A tryptophan stands out among the small alanines of one helix in the MbtH protein from Cupriavidus. This helix and the loop leading into it form the core of the site addressed here by a 74-residue helical minibinder. All structures and binding effects described are predicted by computation, and none has been measured experimentally.

Target sequence: MQTPTLTVSDQHRTVVLHVFEVQPQQYTWQLVLEEHCGAADCDCIIDAPLRWPTRAQAQAAGWAECNRLLHGPRTTA

Starting binder sequence: GPLEKLSKAELERINRIADEMMASYMRYMARMGPGASPDKVRRLTDALRMFAANPSVAAAEEALRVFNRINPPN

The two are predicted to dock like this:
Amino acid sequence: MQTPTLTVSDQHRTVVLHVFEVQPQQYTWQLVLEEHCGAADCDCIIDAPLRWPTRAQAQAAGWAECNRLLHGPRTTA
Amino acid sequence: GPLEKLSKAELERINRIADEMMASYMRYMARMGPGASPDKVRRLTDALRMFAANPSVAAAEEALRVFNRINPPN
Repeated sequence: MQTPTLTVSDQHRTVVLHVFEVQPQQYTWQLVLEEHCGAADCDCIIDAPLRWPTRAQAQAAGWAECNRLLHGPRTTA
Repeated sequence: GPLEKLSKAELERINRIADEMMASYMRYMARMGPGASPDKVRRLTDALRMFAANPSVAAAEEALRVFNRINPPN
């Protein structure tokens, strides 16, 4: 039984990926975004809308979303 | 075709490949950080999405080949 966690940061935020089994053969992910916003707690929790039959699928899907958040186009305005 | 039922051995192999890719990626990002190529990260991400949508040993091995091409072993 493993609960792999990926933590990736840039200069604006830290993203933590959690992958876990909800029920046998039902895996999901959750992302915790820890943004540096100054005065207030800006943490945001994103729950996956789907479940996957394997841990590897959930991990890959969550990892891809993590990458989109960190390395995709950034809002400039 | 019908939904493919993966054997226990296939699931274990897929999980090991996924764990190794994640570990390798984390080492790459720790080394490169803000200097990581956006195009390479996008290609890695695309491989992950394809695997998540269509899980098989072959798909996992293909994703690993993409990772190794972009971030070769030392």

In the starting model, target Trp63 is surrounded by binder Met21, Met22, Tyr25, Leu48 and Phe67, while binder Asp19 forms a salt bridge with target Arg55. Each variant is made from the best design so far and compared with it.

## Variant 1: P55K

Binder Pro55, in the loop after the second helix, rests against target Gln57. Replacing it with lysine gives a far poorer predicted binder. The variant cannot be placed reliably on the target, so its contacts are unknown; the loop may depend on the rigidity of proline.

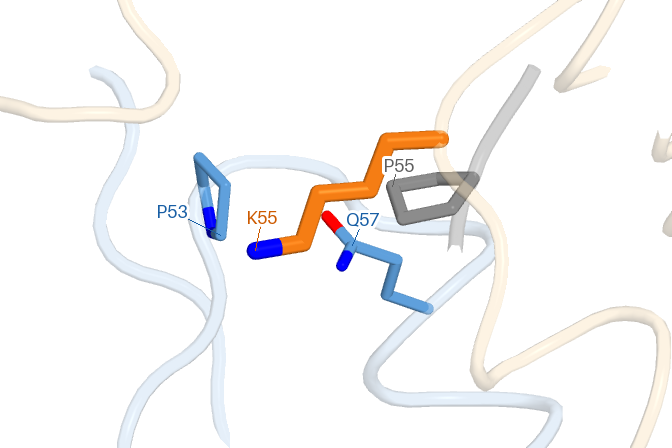
P55K, laid onto the earlier design's pose near target Pro53 and Gln57, with the old side chain gray, the new one orange and target residues blue. In every panel, a dashed line is a polar contact in that particular model; the text counts only contacts that most of the models share.

## Variant 2: L48F

Phenylalanine replaces Leu48, which reaches from the binder's second helix to target Ala60 and Trp63. The substitution is predicted to diminish binding greatly. No dependable bound arrangement emerges, possibly because the rigid ring is too bulky for the space beside the tryptophan.

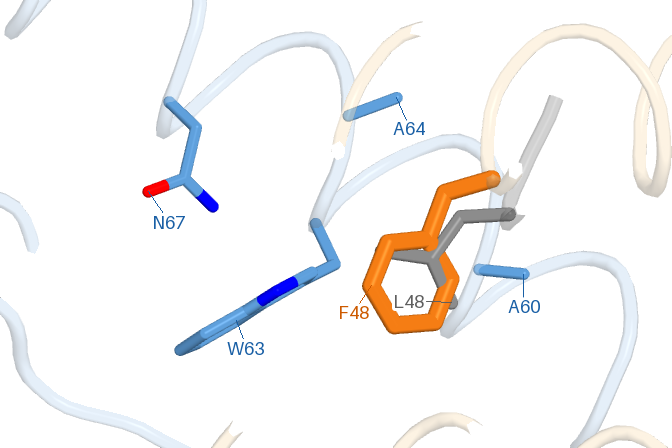
L48F with target Ala60, Trp63, Ala64 and Asn67.

## Variant 3: T45V

On the same binder helix, Thr45 contacts target Ala64 and Asn67 and hydrogen-bonds to the latter. With valine here, the design is a much poorer predicted binder, and its placement is uncertain. Valine keeps the shape of threonine but lacks the hydroxyl, so it probably sacrifices the bond without offering extra reach.

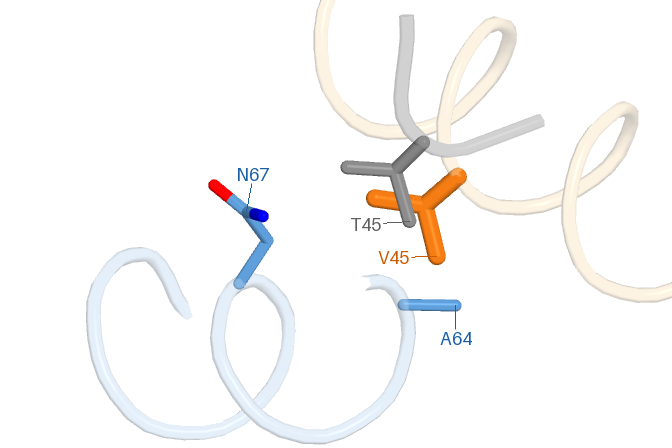
T45V beside target Ala64 and Asn67.

## Variant 4: M26F

Met26, in the binder's first helix, lies against target Leu6. Exchanging it for phenylalanine is predicted to diminish binding sharply. The modelled complex is too uncertain to interpret, although a flexible methionine may fit where a flat ring cannot.

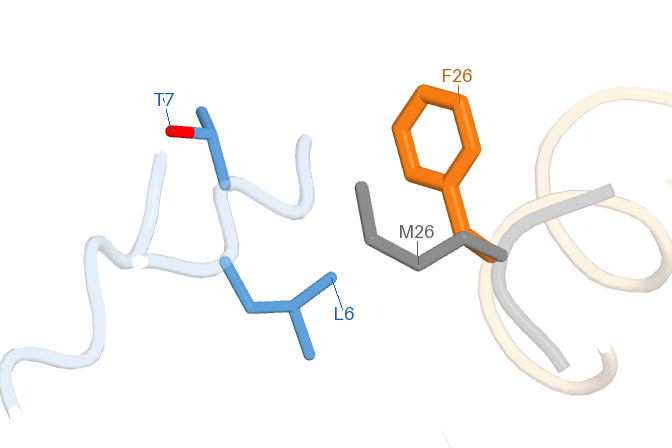
M26F near target Leu6 and Thr7.

## Variant 5: P55Q

Glutamine now replaces binder Pro55, the loop residue touching target Gln57. The result is a poorer predicted binder, again without a reliable placement. Since both charged and neutral replacements fare badly, loss of the proline ring is the likelier shared cause.

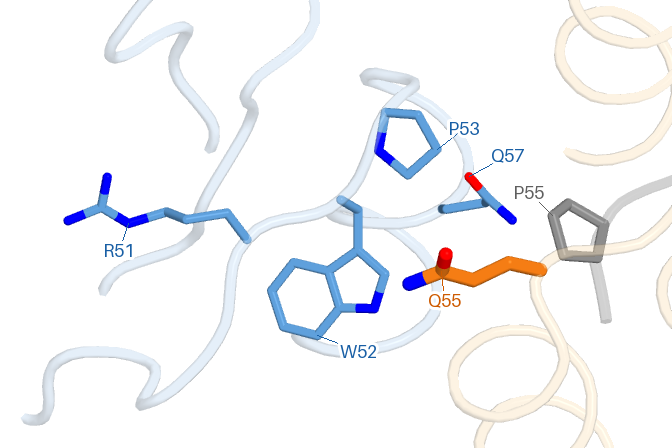
P55Q with target Arg51, Trp52, Pro53 and Gln57.

## Variant 6: M21F

Phenylalanine takes the place of Met21, a residue of the binder's first helix that leans on target Trp63. This variant is a far poorer predicted binder, so the starting design remains the best so far. No trustworthy contacts are available, but crowding around the tryptophan is a plausible explanation.

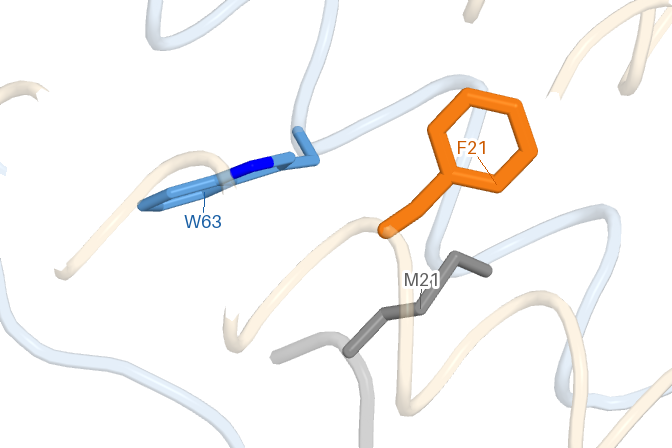
M21F beside target Trp63.

## Variant 7: N54A

Binder Asn54, in the loop next to Pro55, has no consistent contact with the target. Shortening it to alanine is predicted to boost binding greatly, and N54A is carried forward.

The binder shifts on the target, so that the backbones of Ala54 and Phe51 hydrogen-bond to target Gln57 and binder Met26 reaches target Trp63. In exchange, binder Met21 leaves that tryptophan, and binder Asn15 and Ala18 lose hydrogen bonds to target Ala56 and Gln59, respectively. The smaller side chain may let the loop settle around Gln57, whose amide can both donate and accept hydrogen bonds.

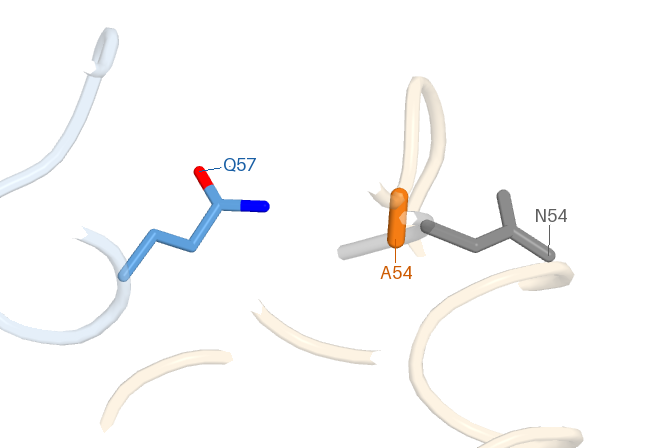
N54A beside target Gln57.

## Variant 8: A18G

Ala18, in the binder's first helix, now only grazes target Ala56. Glycine at this position makes a better predicted binder, and A18G joins N54A.

Gly18 itself makes equally little contact, but binder Leu11 gains target Gln25, Ile14 meets target Gln57, and Asn15 hydrogen-bonds to the backbone of target Arg55. Binder Tyr25 and Val41 lose their packing against target Asn67 and His71, respectively. Although glycine usually destabilizes a helix, removing the methyl group may let this end lie closer to the target.

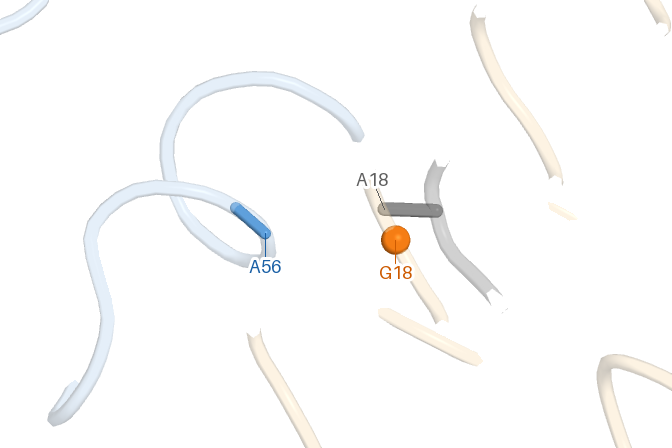
A18G facing target Ala56.

## Variant 9: N15R

In the binder's first helix, Asn15 touches target Ala56 and hydrogen-bonds to the backbone of target Arg55 and Ala56. Substituting arginine is predicted to diminish binding. Arg15 merely brushes Ala56, while binder Asp19 loses its salt bridge and binder Met22 parts from target Leu6. A long, positive side chain probably suits neither the backbone at the start of the target helix nor the neighbouring Arg55.

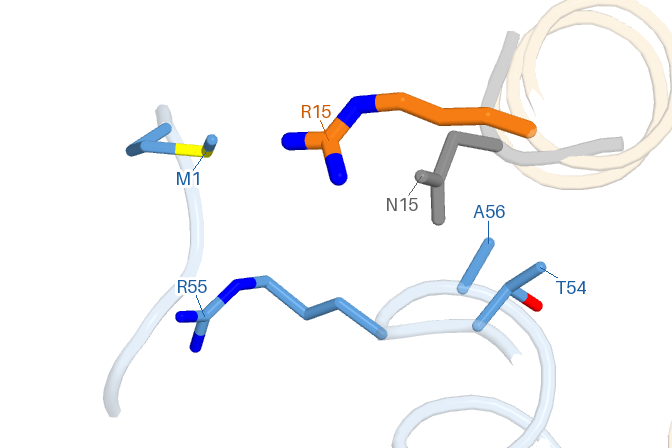
N15R with target Met1, Thr54, Arg55 and Ala56.

## Variant 10: L11F

Leu11, early in the binder's first helix, contacts target Gln25, Pro53 and Thr54. Phenylalanine leaves predicted binding about the same and is not retained. The ring trades Pro53 for target Tyr27, and a backbone hydrogen bond forms from binder Leu6 to target Gln25 as that from binder Ala52 to target Trp52 disappears. These changes may cancel.

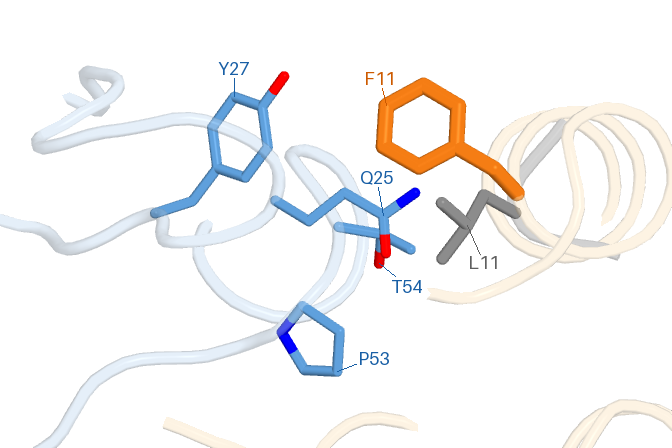
L11F among target Gln25, Tyr27, Pro53 and Thr54.

## Variant 11: F51I

Isoleucine replaces Phe51 of the binder's second helix, which covers target Ala56, Gln57 and Ala60. The variant is a comparable predicted binder, so phenylalanine stays. Ile51 loses that packing but keeps the backbone hydrogen bond to Gln57, which may matter more. Elsewhere, binder Asn15 gains target Thr54, and binder Met22 exchanges target Leu6 for Gln59.

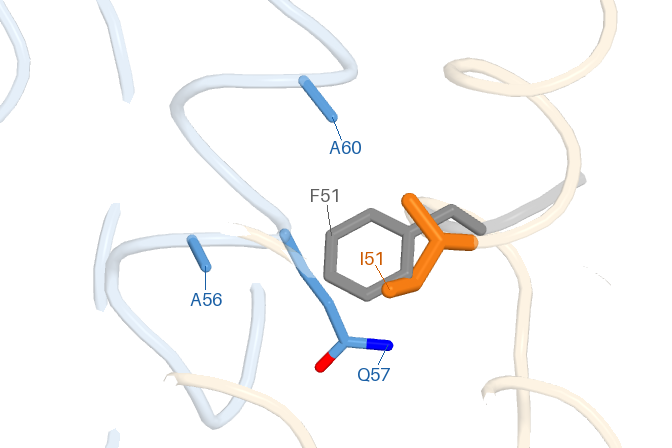
F51I with target Ala56, Gln57 and Ala60.

## Variant 12: Y25W

Tyr25, on the binder's first helix, lies against target Trp63 and hydrogen-bonds to target Asn67. A change to tryptophan has little effect on predicted binding and is set aside. The larger ring contacts both residues, perhaps making up for the lost bond, while binder Met22 loses target Leu6.

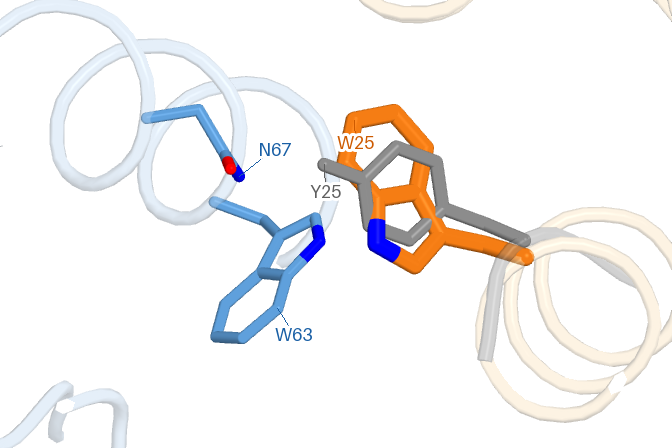
Y25W beside target Trp63 and Asn67.

## Variant 13: N15E

Binder Asn15, hydrogen-bonded to the backbone of target Arg55 and Ala56, becomes glutamate. Predicted binding is essentially unchanged, and asparagine is kept. Glu15 preserves those bonds, lies against target Thr54 and Arg55, and adds a salt bridge to the latter. The gain may be offset because binder Ala52 loses its hydrogen bond to target Gln57 and binder Met22 leaves target Leu6.

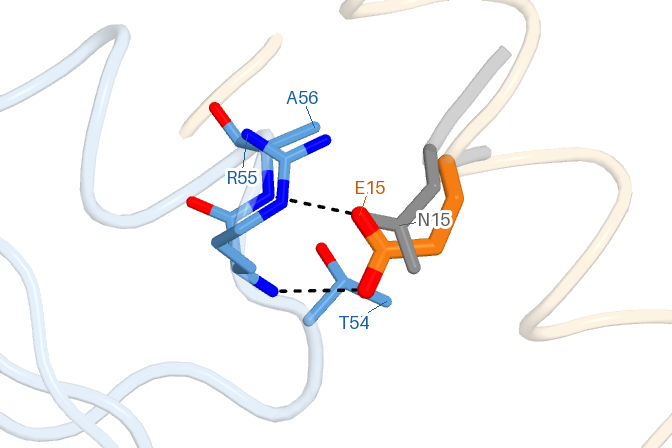
N15E with target Thr54, Arg55 and Ala56.

## Variant 14: R49I

Arg49, in the binder's second helix, rests on target Ala64. With isoleucine instead, the design is neither a better nor a poorer predicted binder, and it is not adopted. The same contact persists, suggesting that it relies on the hydrocarbon part of the side chain and needs no charge.

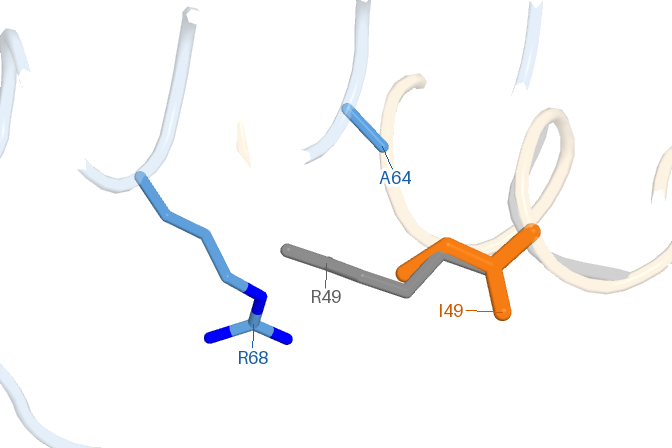
R49I near target Ala64 and Arg68.

## Variant 15: A60S

Serine replaces the binder's own Ala60, a third-helix residue without a stable target contact. Predicted binding holds level, so alanine remains. Ser60 only skims target Gln57 and is probably too peripheral to matter, although binder Met22 gains target Gln59 and binder Ala52 loses its bond to Gln57.

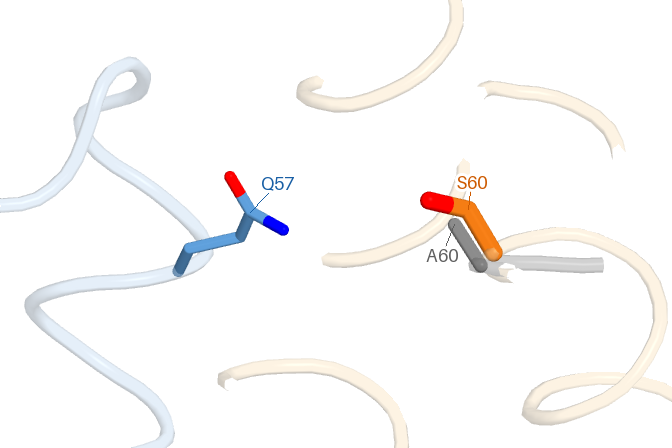
Binder A60S near target Gln57.

## Variant 16: F51Y

Tyrosine adds a hydroxyl to binder Phe51, the ring lying across target Ala56, Gln57 and Ala60. This yields a similar predicted binder and is not carried forward. The packing and the backbone bond to Gln57 both survive, so the hydroxyl appears to be tolerated without contributing.

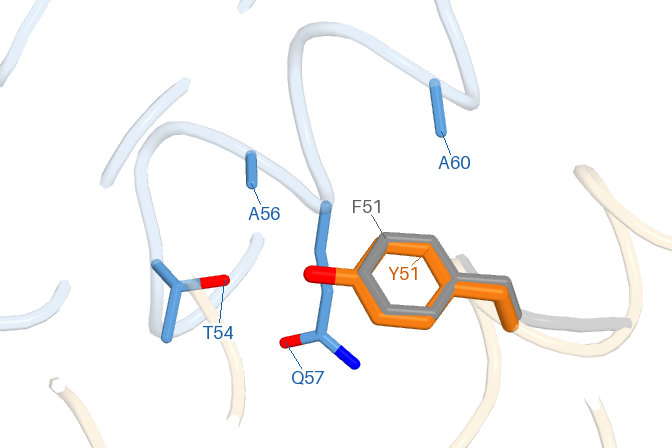
F51Y with target Thr54, Ala56, Gln57 and Ala60.

## Variant 17: N15D

Aspartate is substituted for binder Asn15, the partner of the target backbone at Arg55 and Ala56. No appreciable change in binding is predicted, and asparagine again stays. Asp15 keeps the hydrogen bonds and adds contact with target Thr54, while binder Met22 loses target Leu6. Across this position's variants, bonding to the backbone seems more important than carrying a negative charge.

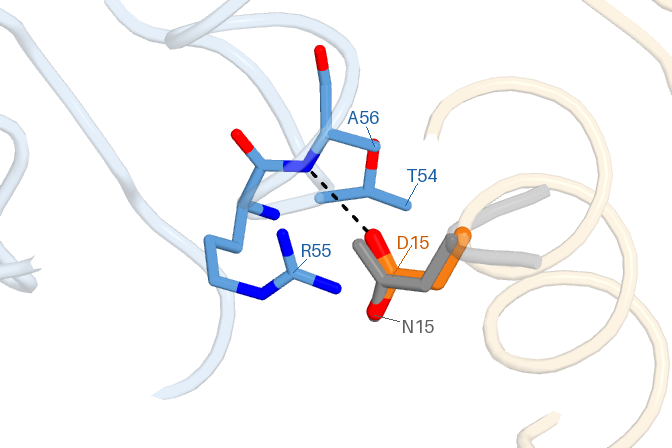
N15D beside target Thr54, Arg55 and Ala56.

## Variant 18: T45L

In the best design so far, binder Thr45 touches target Ala64 but no longer bonds to target Asn67. Leucine here is predicted to boost binding, and T45L is carried forward.

Leu45 settles against Asn67, although binder Tyr25 loses its hydrogen bond to that residue and binder Met22 leaves target Leu6. Leucine reaches farther and favors helices more than threonine or valine, which may explain the result. T45V was made before the binder shifted, however, so the two substitutions are not directly comparable.

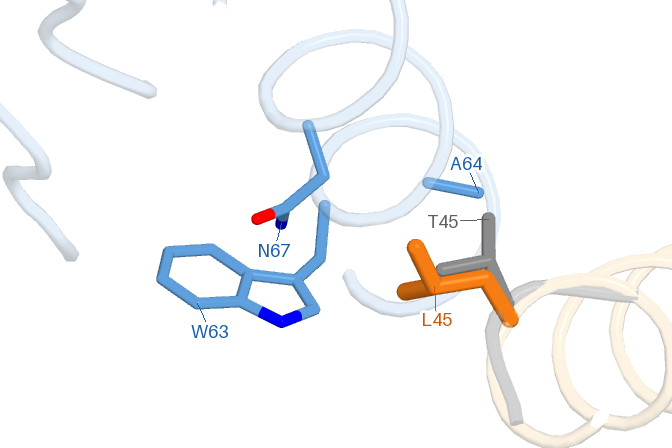
T45L with target Trp63, Ala64 and Asn67.

## Variant 19: L11R

Binder Leu11, now against target Gln25 and Thr54, is changed to arginine. The variant is a roughly equivalent predicted binder, so leucine is retained. Arg11 maintains both contacts and hydrogen-bonds to Gln25, and binder Leu6 meets target Pro53. Competition from water may limit the value of a polar bond at this edge of the site.

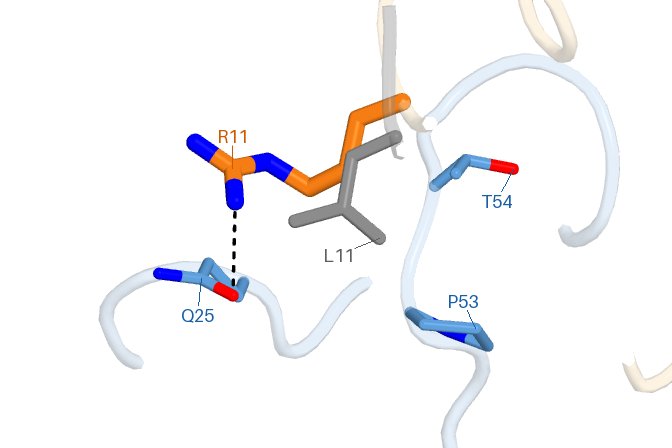
L11R near target Gln25, Pro53 and Thr54.

## What the target favors

The best design overall carries A18G/T45L/N54A and is a far better predicted binder than the start, with a confidently modelled interface.

Final binder sequence: GPLEKLSKAELERINRIGDEMMASYMRYMARMGPGASPDKVRRLLDALRMFAAAPSVAAAEEALRVFNRINPPN

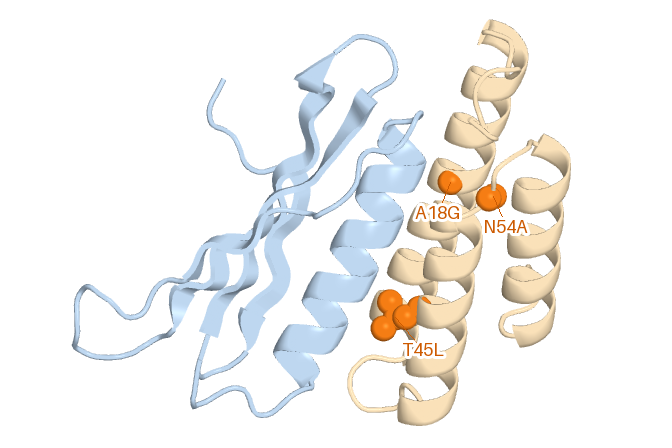
The final complex, with the target pale blue, the binder pale orange and the side chains changed by A18G/T45L/N54A as orange spheres.

The predictions favor a binder that offers target Gln57 the backbone of residues 51, 52 and 54, with a small side chain at 54 and proline at 55. On the first helix, they favor glycine at 18 and a hydrogen-bond acceptor at 15 (asparagine, aspartate or glutamate) facing the backbone of target Arg55 and Ala56, with binder Asp19 pairing with Arg55.

Hydrophobic side chains carry much of the remaining modelled interface. Binder Met22, Tyr25 and Met26 cover target Trp63, while leucines at 45 and 48 meet target Asn67 and Ala60. Binder positions 11, 25, 49 and 51 accept other sizeable side chains without a clear predicted gain.

The computed outcomes argue against arginine at binder position 15 and, at least in the starting design, against phenylalanine at 21, 26 or 48, valine at 45, and lysine or glutamine in place of Pro55.